Q: The target is Group-specific protein from Bacillus: MNQDTKRFIYNIEQKMAICFEEVSKSIQSGEQECFKNNILNILSDVSIMVRLTEVYMLIEQESTKELEQLQDKLVQGQIYFETEYTK
The starting design is a 65-residue minibinder: KKKKKKKRKKRKKKLKKIKKSLKKAKKILESSSNDKDIIYALFYILESKKLLTILLRSVIDSIIN

In silico complex, binder last:
Amino acid sequence: MNQDTKRFIYNIEQKMAICFEEVSKSIQSGEQECFKNNILNILSDVSIMVRLTEVYMLIEQESTKELEQLQDKLVQGQIYFETEYTK
Amino acid sequence: KKKKKKKRKKRKKKLKKIKKSLKKAKKILESSSNDKDIIYALFYILESKKLLTILLRSVIDSIIN
Repeated sequence: MNQDTKRFIYNIEQKMAICFEEVSKSIQSGEQECFKNNILNILSDVSIMVRLTEVYMLIEQESTKELEQLQDKLVQGQIYFETEYTK
Repeated sequence: KKKKKKKRKKRKKKLKKIKKSLKKAKKILESSSNDKDIIYALFYILESKKLLTILLRSVIDSIIN
């Protein structure tokens, strides 16, 4: 397995753990808009994992056309991984 | 060989169900101001993440093997 891919998955999981903790704090404080935004961030992170899973499923099938289409969507910046880690 | 094709079809169905659950959670978050509904959306997201992690691991294992 690719080292860059392992690091990417690890970083996403660490970010999600931070988001889950923020949701817990927001629920305790009763600030609905705050924990709603934290949940939306978690949803975004899980959506990135869905796209990564689609890429690996295409690799397993050796499907070149569908992999190129998915790579184009990733290049178009539909994943904001770096931005969310630097906030 | 035939077993691998069946596994691929099952994985596609699992991913499709995961995507539906995430879409449902998104709709709840967009439309609801109720704390209970927002917590239900979180439940869908957490279950989807758990299933997705298992699915991703299974796919990676198939590439290695």
Where do they meet?

A: The binder lays two helices along a helical, largely hydrophobic face of the target. Its first helix runs past target L43, V46 and V50, with salt bridges from binder K19 to target E54 and binder R8 to target E60. Its second covers target I9, M16, F20, I39, M49, T53 and Y56. All structures and binding effects here are model predictions, not experimental findings. Mutations are always in the binder, and each variant is made from and compared with the baseline, the best design so far.

Q: Claim: K19Y makes a better binder than the starting design. Agree or disagree?

A: Disagree; it is predicted to bind worse. K19, in the first helix, lies against target V50 and pairs with target E54. Tyrosine cannot form that salt bridge, which may be the cost, though the variant's placement is too uncertain to tell.

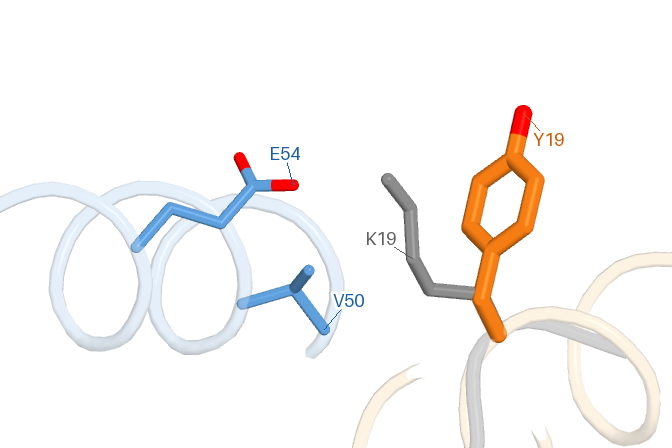
K19Y overlaid on the earlier pose near target V50 and E54, with the old side chain gray, the new one orange and target residues blue. The close-ups each come from a single predicted structure, whose polar contacts are dashed; the description keeps to bonds found in a majority of the models.

Q: Is binding enhanced by R8Q, K12I and L29F together?

A: No, predicted binding is diminished. In the first helix, R8 pairs with target E60, K12 touches target M57, and L29 meets target I39 and L40. Lost charge or added bulk could matter, but no reliable arrangement emerges to separate them.

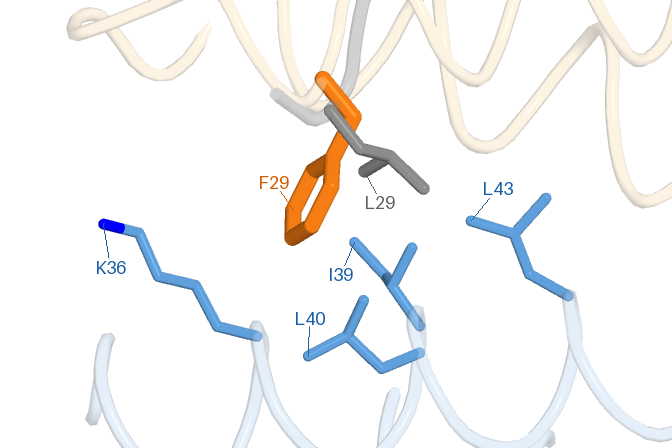
L29F with target K36, I39, L40 and L43.

Q: Would L15N with L52I hurt how the binder sticks?

A: Yes, it is predicted to hurt badly. L15 rests against target E54, and binder L52, in the second helix, against target M49, V50 and T53. Asparagine is shorter and polar, while isoleucine branches closer to the backbone. Either might spoil the fit; the new contacts are uncertain.

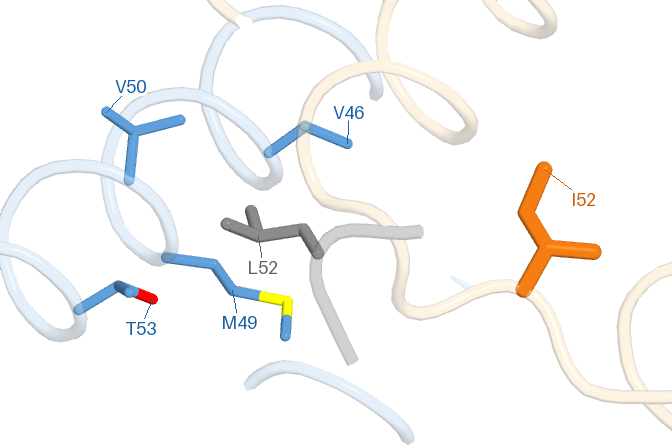
L52I overlaid on the earlier pose, with target V46, M49, V50 and T53.

Q: Does binding survive K26R and L55F intact?

A: No, it is expected to weaken sharply. K26 lies along target L43, and L55 against target T53. Both replacements are larger, so crowding is possible, but the model cannot place this variant dependably.

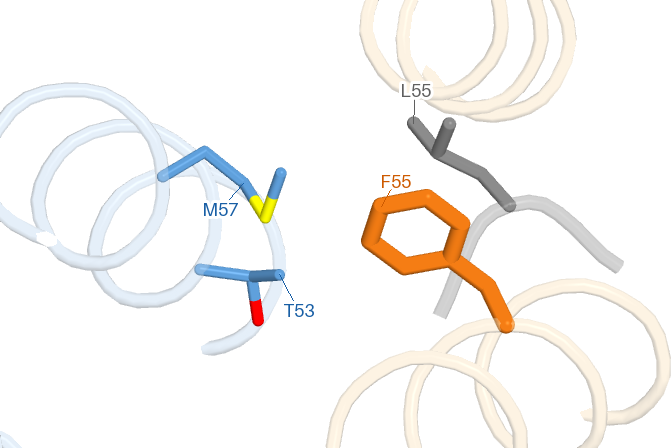
L55F with target T53 and M57.

Q: Claim: L55P alone beats the baseline. Agree?

A: Disagree; predicted binding is far worse, with no trustworthy pose. Proline lacks the backbone NH that a helix needs, so it probably distorts the second helix as well as removing the leucine that meets target T53.

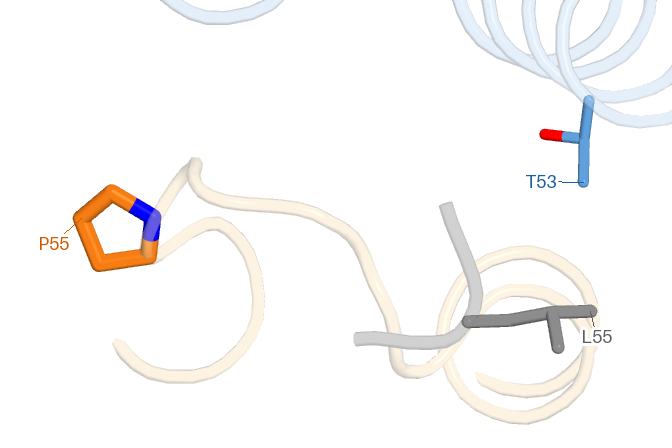
L55P overlaid on the earlier pose, beside target T53.

Q: Does L29W enhance binding?

A: No, it is greatly diminished in the prediction. Late in the first helix, L29 nestles against target I39 and L40 while its backbone hydrogen-bonds to target K36. Tryptophan's position is unresolved, but this and the earlier variant containing L29F suggest little room for rings.

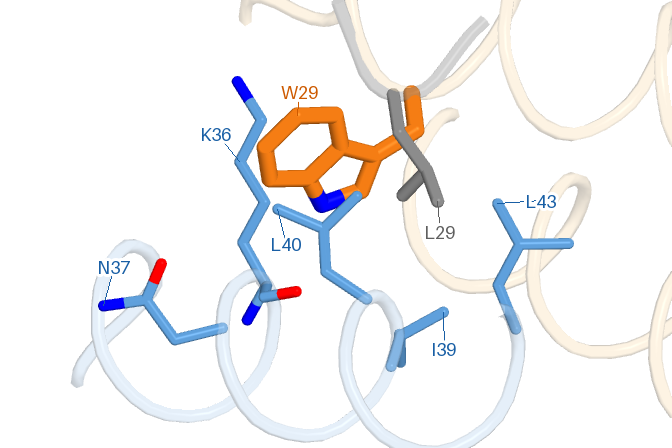
L29W overlaid on the earlier pose, with target K36, N37, I39, L40 and L43.

Q: Would L42F with L56F hurt?

A: No, it should help a great deal, the model says. Both sit in the second helix. Binder L42 meets target I39, whereas F42 also reaches target C19, F20 and V23. F56 keeps leucine's contacts with target I9, T53 and Y56 and adds target M1, M49 and L52. The rings appear to fill hydrophobic space that the leucines leave open, though neither can be credited alone. This becomes the baseline.

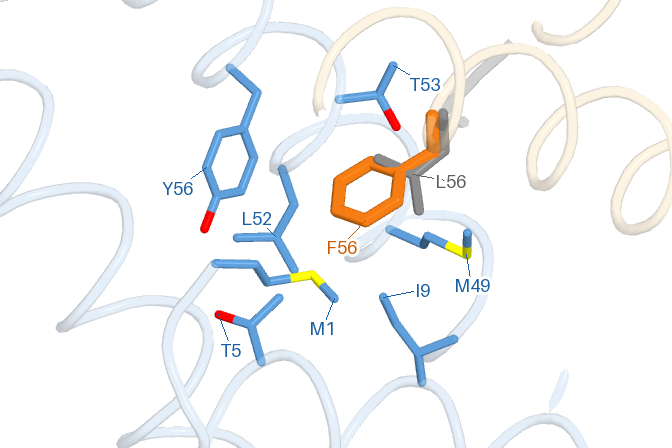
L56F with target M1, T5, I9, M49, L52, T53 and Y56.

Q: Does binding survive D35Y intact?

A: Yes, predicted binding is about the same. At the start of the second helix, D35 hydrogen-bonds to target Q32. Tyrosine bonds instead to the backbone of target I27 and leans on target Q32 and F35. It looks like an even trade, and the baseline keeps D35.

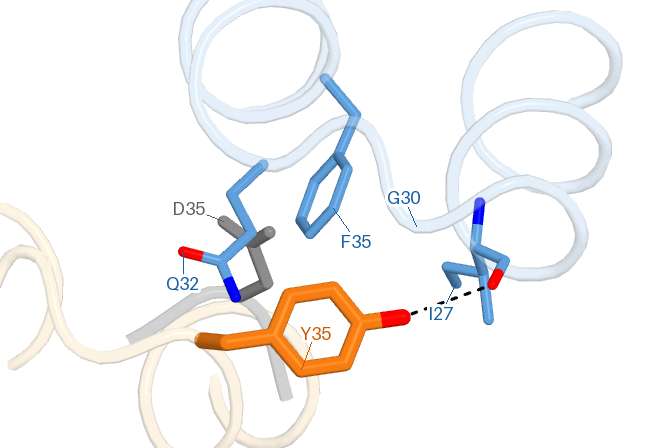
D35Y with target I27, G30, Q32 and F35.

Q: Claim: L46G, L52W and F56M together improve on the baseline. Agree?

A: Disagree; the variant is computed to bind far worse. Binder L46 covers target M16 and F20, but glycine only grazes the latter. M56 retains just target I9 and T53, and binder R8 loses its salt bridge. W52 gains hydrogen bonds to target T53 and the backbone of target M49, apparently without offsetting the losses.

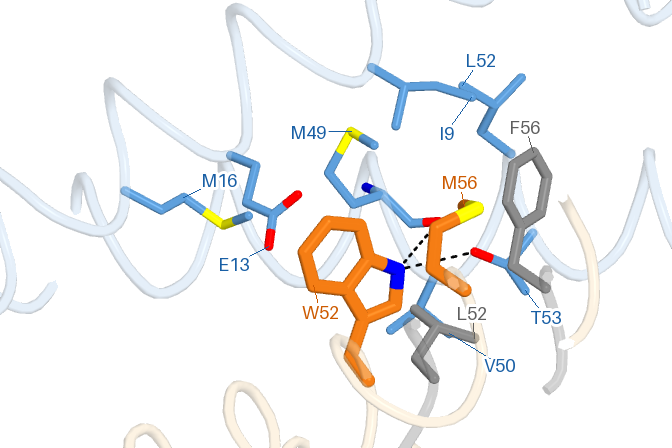
L52W and F56M with target I9, E13, M16, M49, V50, L52 and T53.

Q: Is binding enhanced by L22Y?

A: No, the prediction is a steep decline. L22, in the first helix, sits against target L43 and V46. A large ring with a hydroxyl may not suit that nonpolar spot, though there is no dependable structure to confirm it.

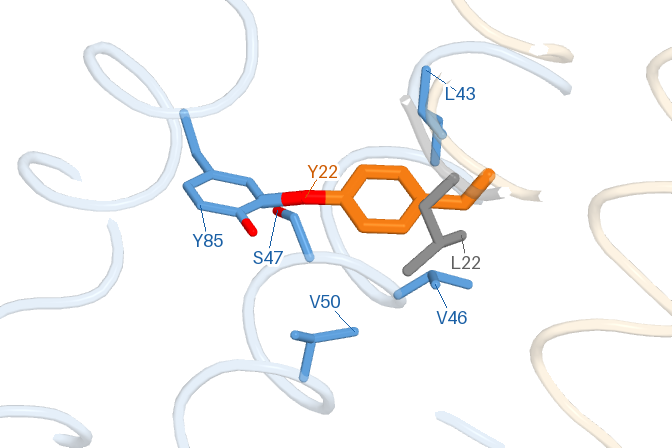
L22Y with target L43, V46, S47, V50 and Y85.

Q: Would F42I with F56L hurt?

A: Yes, it is predicted to hurt severely. Binder I42 touches target V23, F35 and I39 but lets go of target C19 and F20. L56 keeps only target T53 and Y56. Removing both rings roughly reverses the earlier gain, consistent with their filling space.

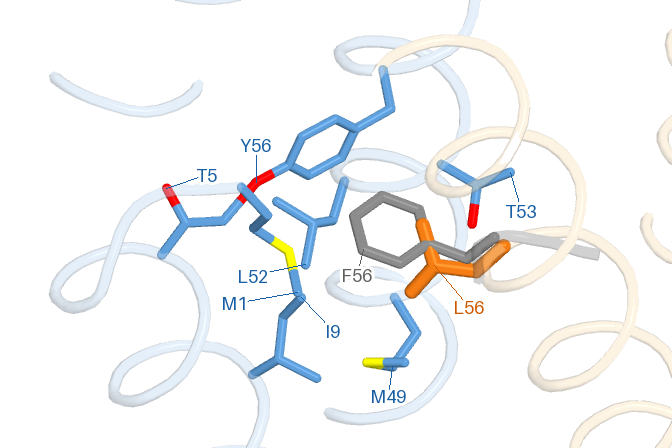
F56L with target M1, T5, I9, M49, L52, T53 and Y56.

Q: Does binding survive L52V intact?

A: No, it weakens greatly in the model. Valine still meets target M49 and V50 but falls short of target T53. Small contacts appear elsewhere, while binder R8 loses its salt bridge to target E60. This lone mutation suggests that leucine's reach and shape matter here.

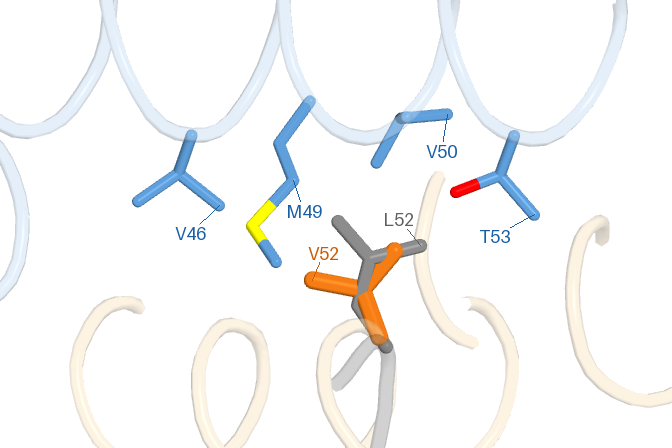
L52V with target V46, M49, V50 and T53.

Q: Claim: R11Q, F42Y and L52V together make a better binder. Agree?

A: Disagree; predicted binding is far worse. Position 11 hardly reaches the target with either residue. Y42 gives up target C19 and picks up target I27 and F35, while V52 again misses target T53. L52V is very costly alone, so this says little about the other two.

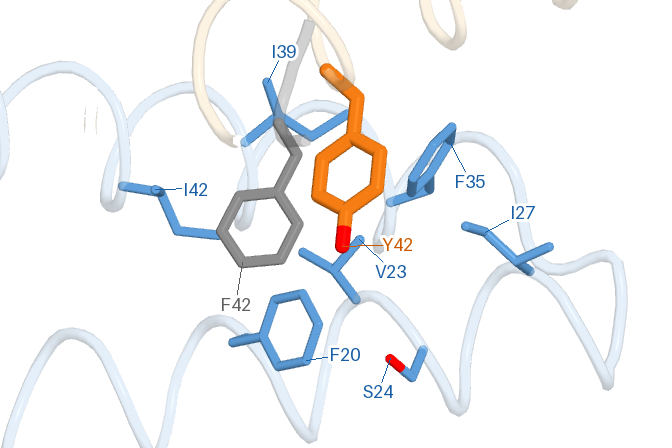
F42Y with target F20, V23, S24, I27, F35, I39 and I42.

Q: Do L15F and L52F enhance binding?

A: No, it is expected to be much diminished, and the pose is unreliable. The leucines face neighboring patches, one at target E54 and the other at target M49, V50 and T53. Two rings may overcrowd that stretch.

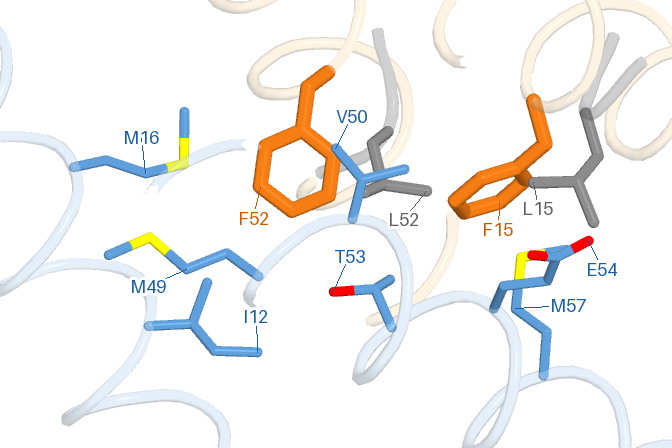
L52F and L15F with target I12, M16, M49, V50, T53, E54 and M57.

Q: Would the binder's T53V hurt?

A: Yes, it is predicted to hurt. This second-helix threonine only brushes target M49, and valine, with a methyl in place of the hydroxyl, makes fuller contact. The contacts don't explain the loss.

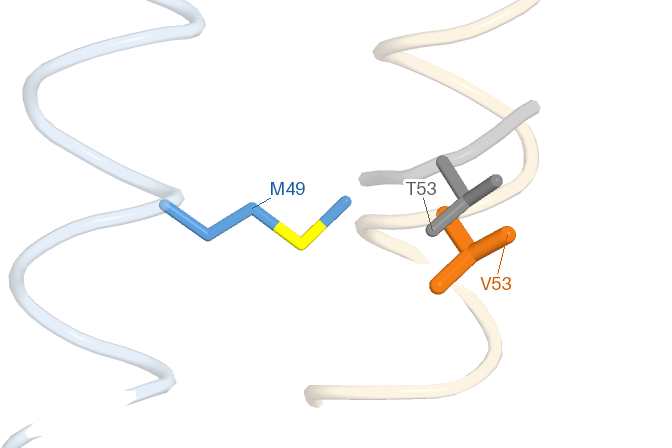
Binder T53V beside target M49.

Q: Does binding survive S32A, F42N and V59D intact?

A: No, predicted binding falls steeply, with no settled pose. S32, in the loop, bonds to target K36 through the backbone. F42 covers hydrophobic target residues, and V59 meets target Y56 and M57. Putting a small amide and a charge against those surfaces is a plausible cause, but no mutation is isolated.

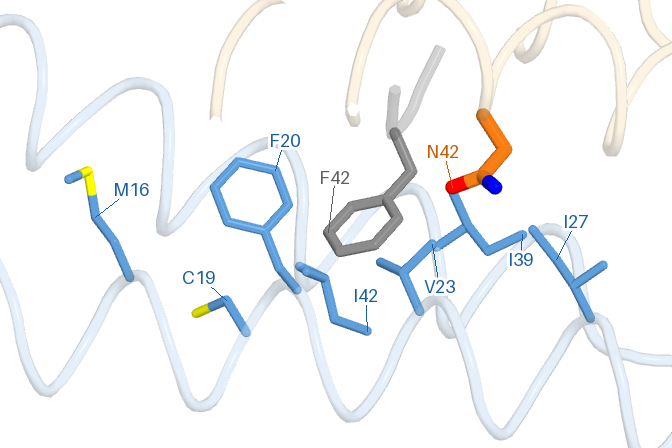
F42N with target M16, C19, F20, V23, I27, I39 and I42.

Q: Claim: K49F binds better than the baseline. Agree?

A: Agree, it is predicted to bind better. Midway along the second helix, K49 forms a salt bridge with target E13 but lies among target I12, M16, V46 and M49. Phenylalanine touches all of these without the salt bridge, and binder F42 now meets target M16. The mostly nonpolar surroundings seem to favor a hydrophobic side chain over a charge. K49F joins the baseline.

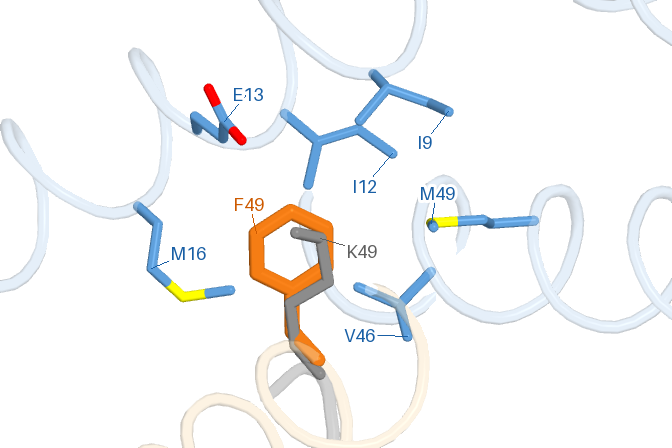
K49F with target I9, I12, E13, M16, V46 and M49.

Q: Is binding enhanced by K12T, F42H and F49L together?

A: Yes, the prediction shows it enhanced, and the binder shifts on the target. L49 keeps target M16 and V46, exchanging target I12, E13 and M49 for target C19 and F20. H42 leaves target M16, C19 and F20 to lie against target V23, I27 and I39. Position 12 only skims target M57 either way, while binder R11 gains a salt bridge to target E60. The new seating may explain the gain, which belongs to the set. All three carry forward.

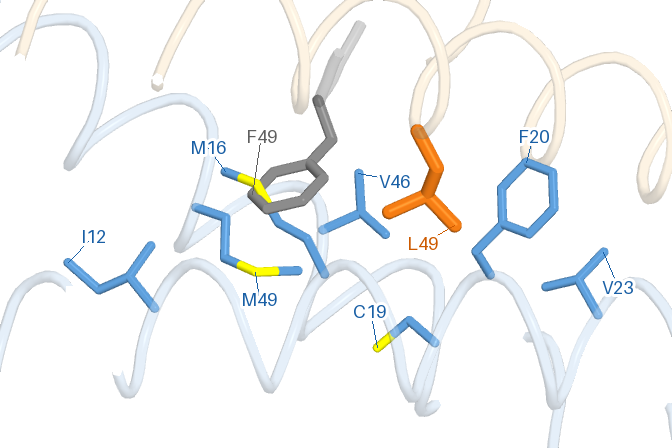
F49L with target I12, M16, C19, F20, V23, V46 and M49.

Q: Would K50R with F56M hurt?

A: Yes, it is predicted to hurt greatly, leaving the pose in doubt. K50 scarcely meets target F20, whereas F56 now spreads over target I9, I12, E13, M16, T53 and Y56. Losing that ring is the likelier cause, although K50R cannot be excluded.

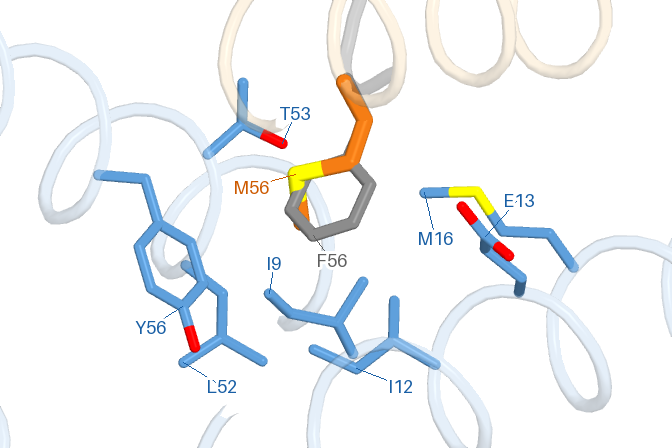
F56M with target I9, I12, E13, M16, L52, T53 and Y56.

Q: Which design comes out best overall?

A: The one differing from the start by K12T, L42H, K49L and L56F. It is predicted to bind far better than the starting design, with a confidently modelled interface.
Its sequence is: KKKKKKKRKKRTKKLKKIKKSLKKAKKILESSSNDKDIIYAHFYILESLKLLTILFRSVIDSIIN

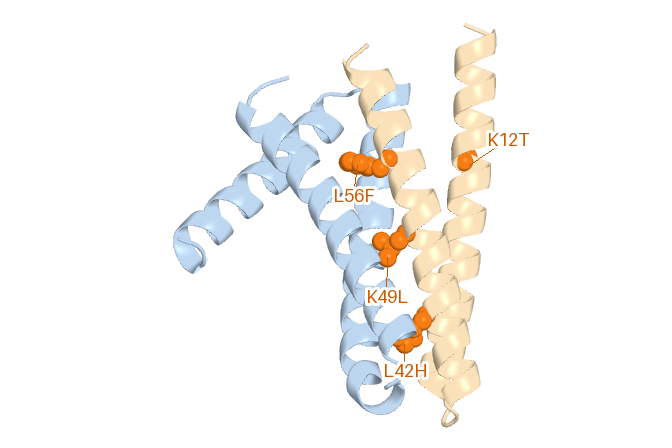
The final complex, with the target pale blue, the binder pale orange and side chains that differ from the start as orange spheres.

Q: What does this target want from a binder?

A: The predictions favor a well-fitted hydrophobic stripe along the binder's second helix. Position 56 does best as phenylalanine, near target I9 and Y56, though it never changes alone. Position 52 favors leucine against target M49, V50 and T53; every variant replacing it does much worse. Position 49 favors a nonpolar side chain near target M16 and V46, either phenylalanine or, in the shifted pose, leucine. At 42, the better designs carry phenylalanine or histidine against target V23 and I39. Binder L46, L55 and V59 continue the stripe.

On the first helix, the predictions favor keeping L22 and L29 against target V46, L43, L40 and I39, and positive side chains at 8, 11 and 19 opposite target E60 and E54. Position 35 tolerates either aspartate or tyrosine. They disfavor large rings at 22 and 29, valine at 52 or 53, proline within the second helix, and combinations that strip its hydrophobic face or put a charge at 59.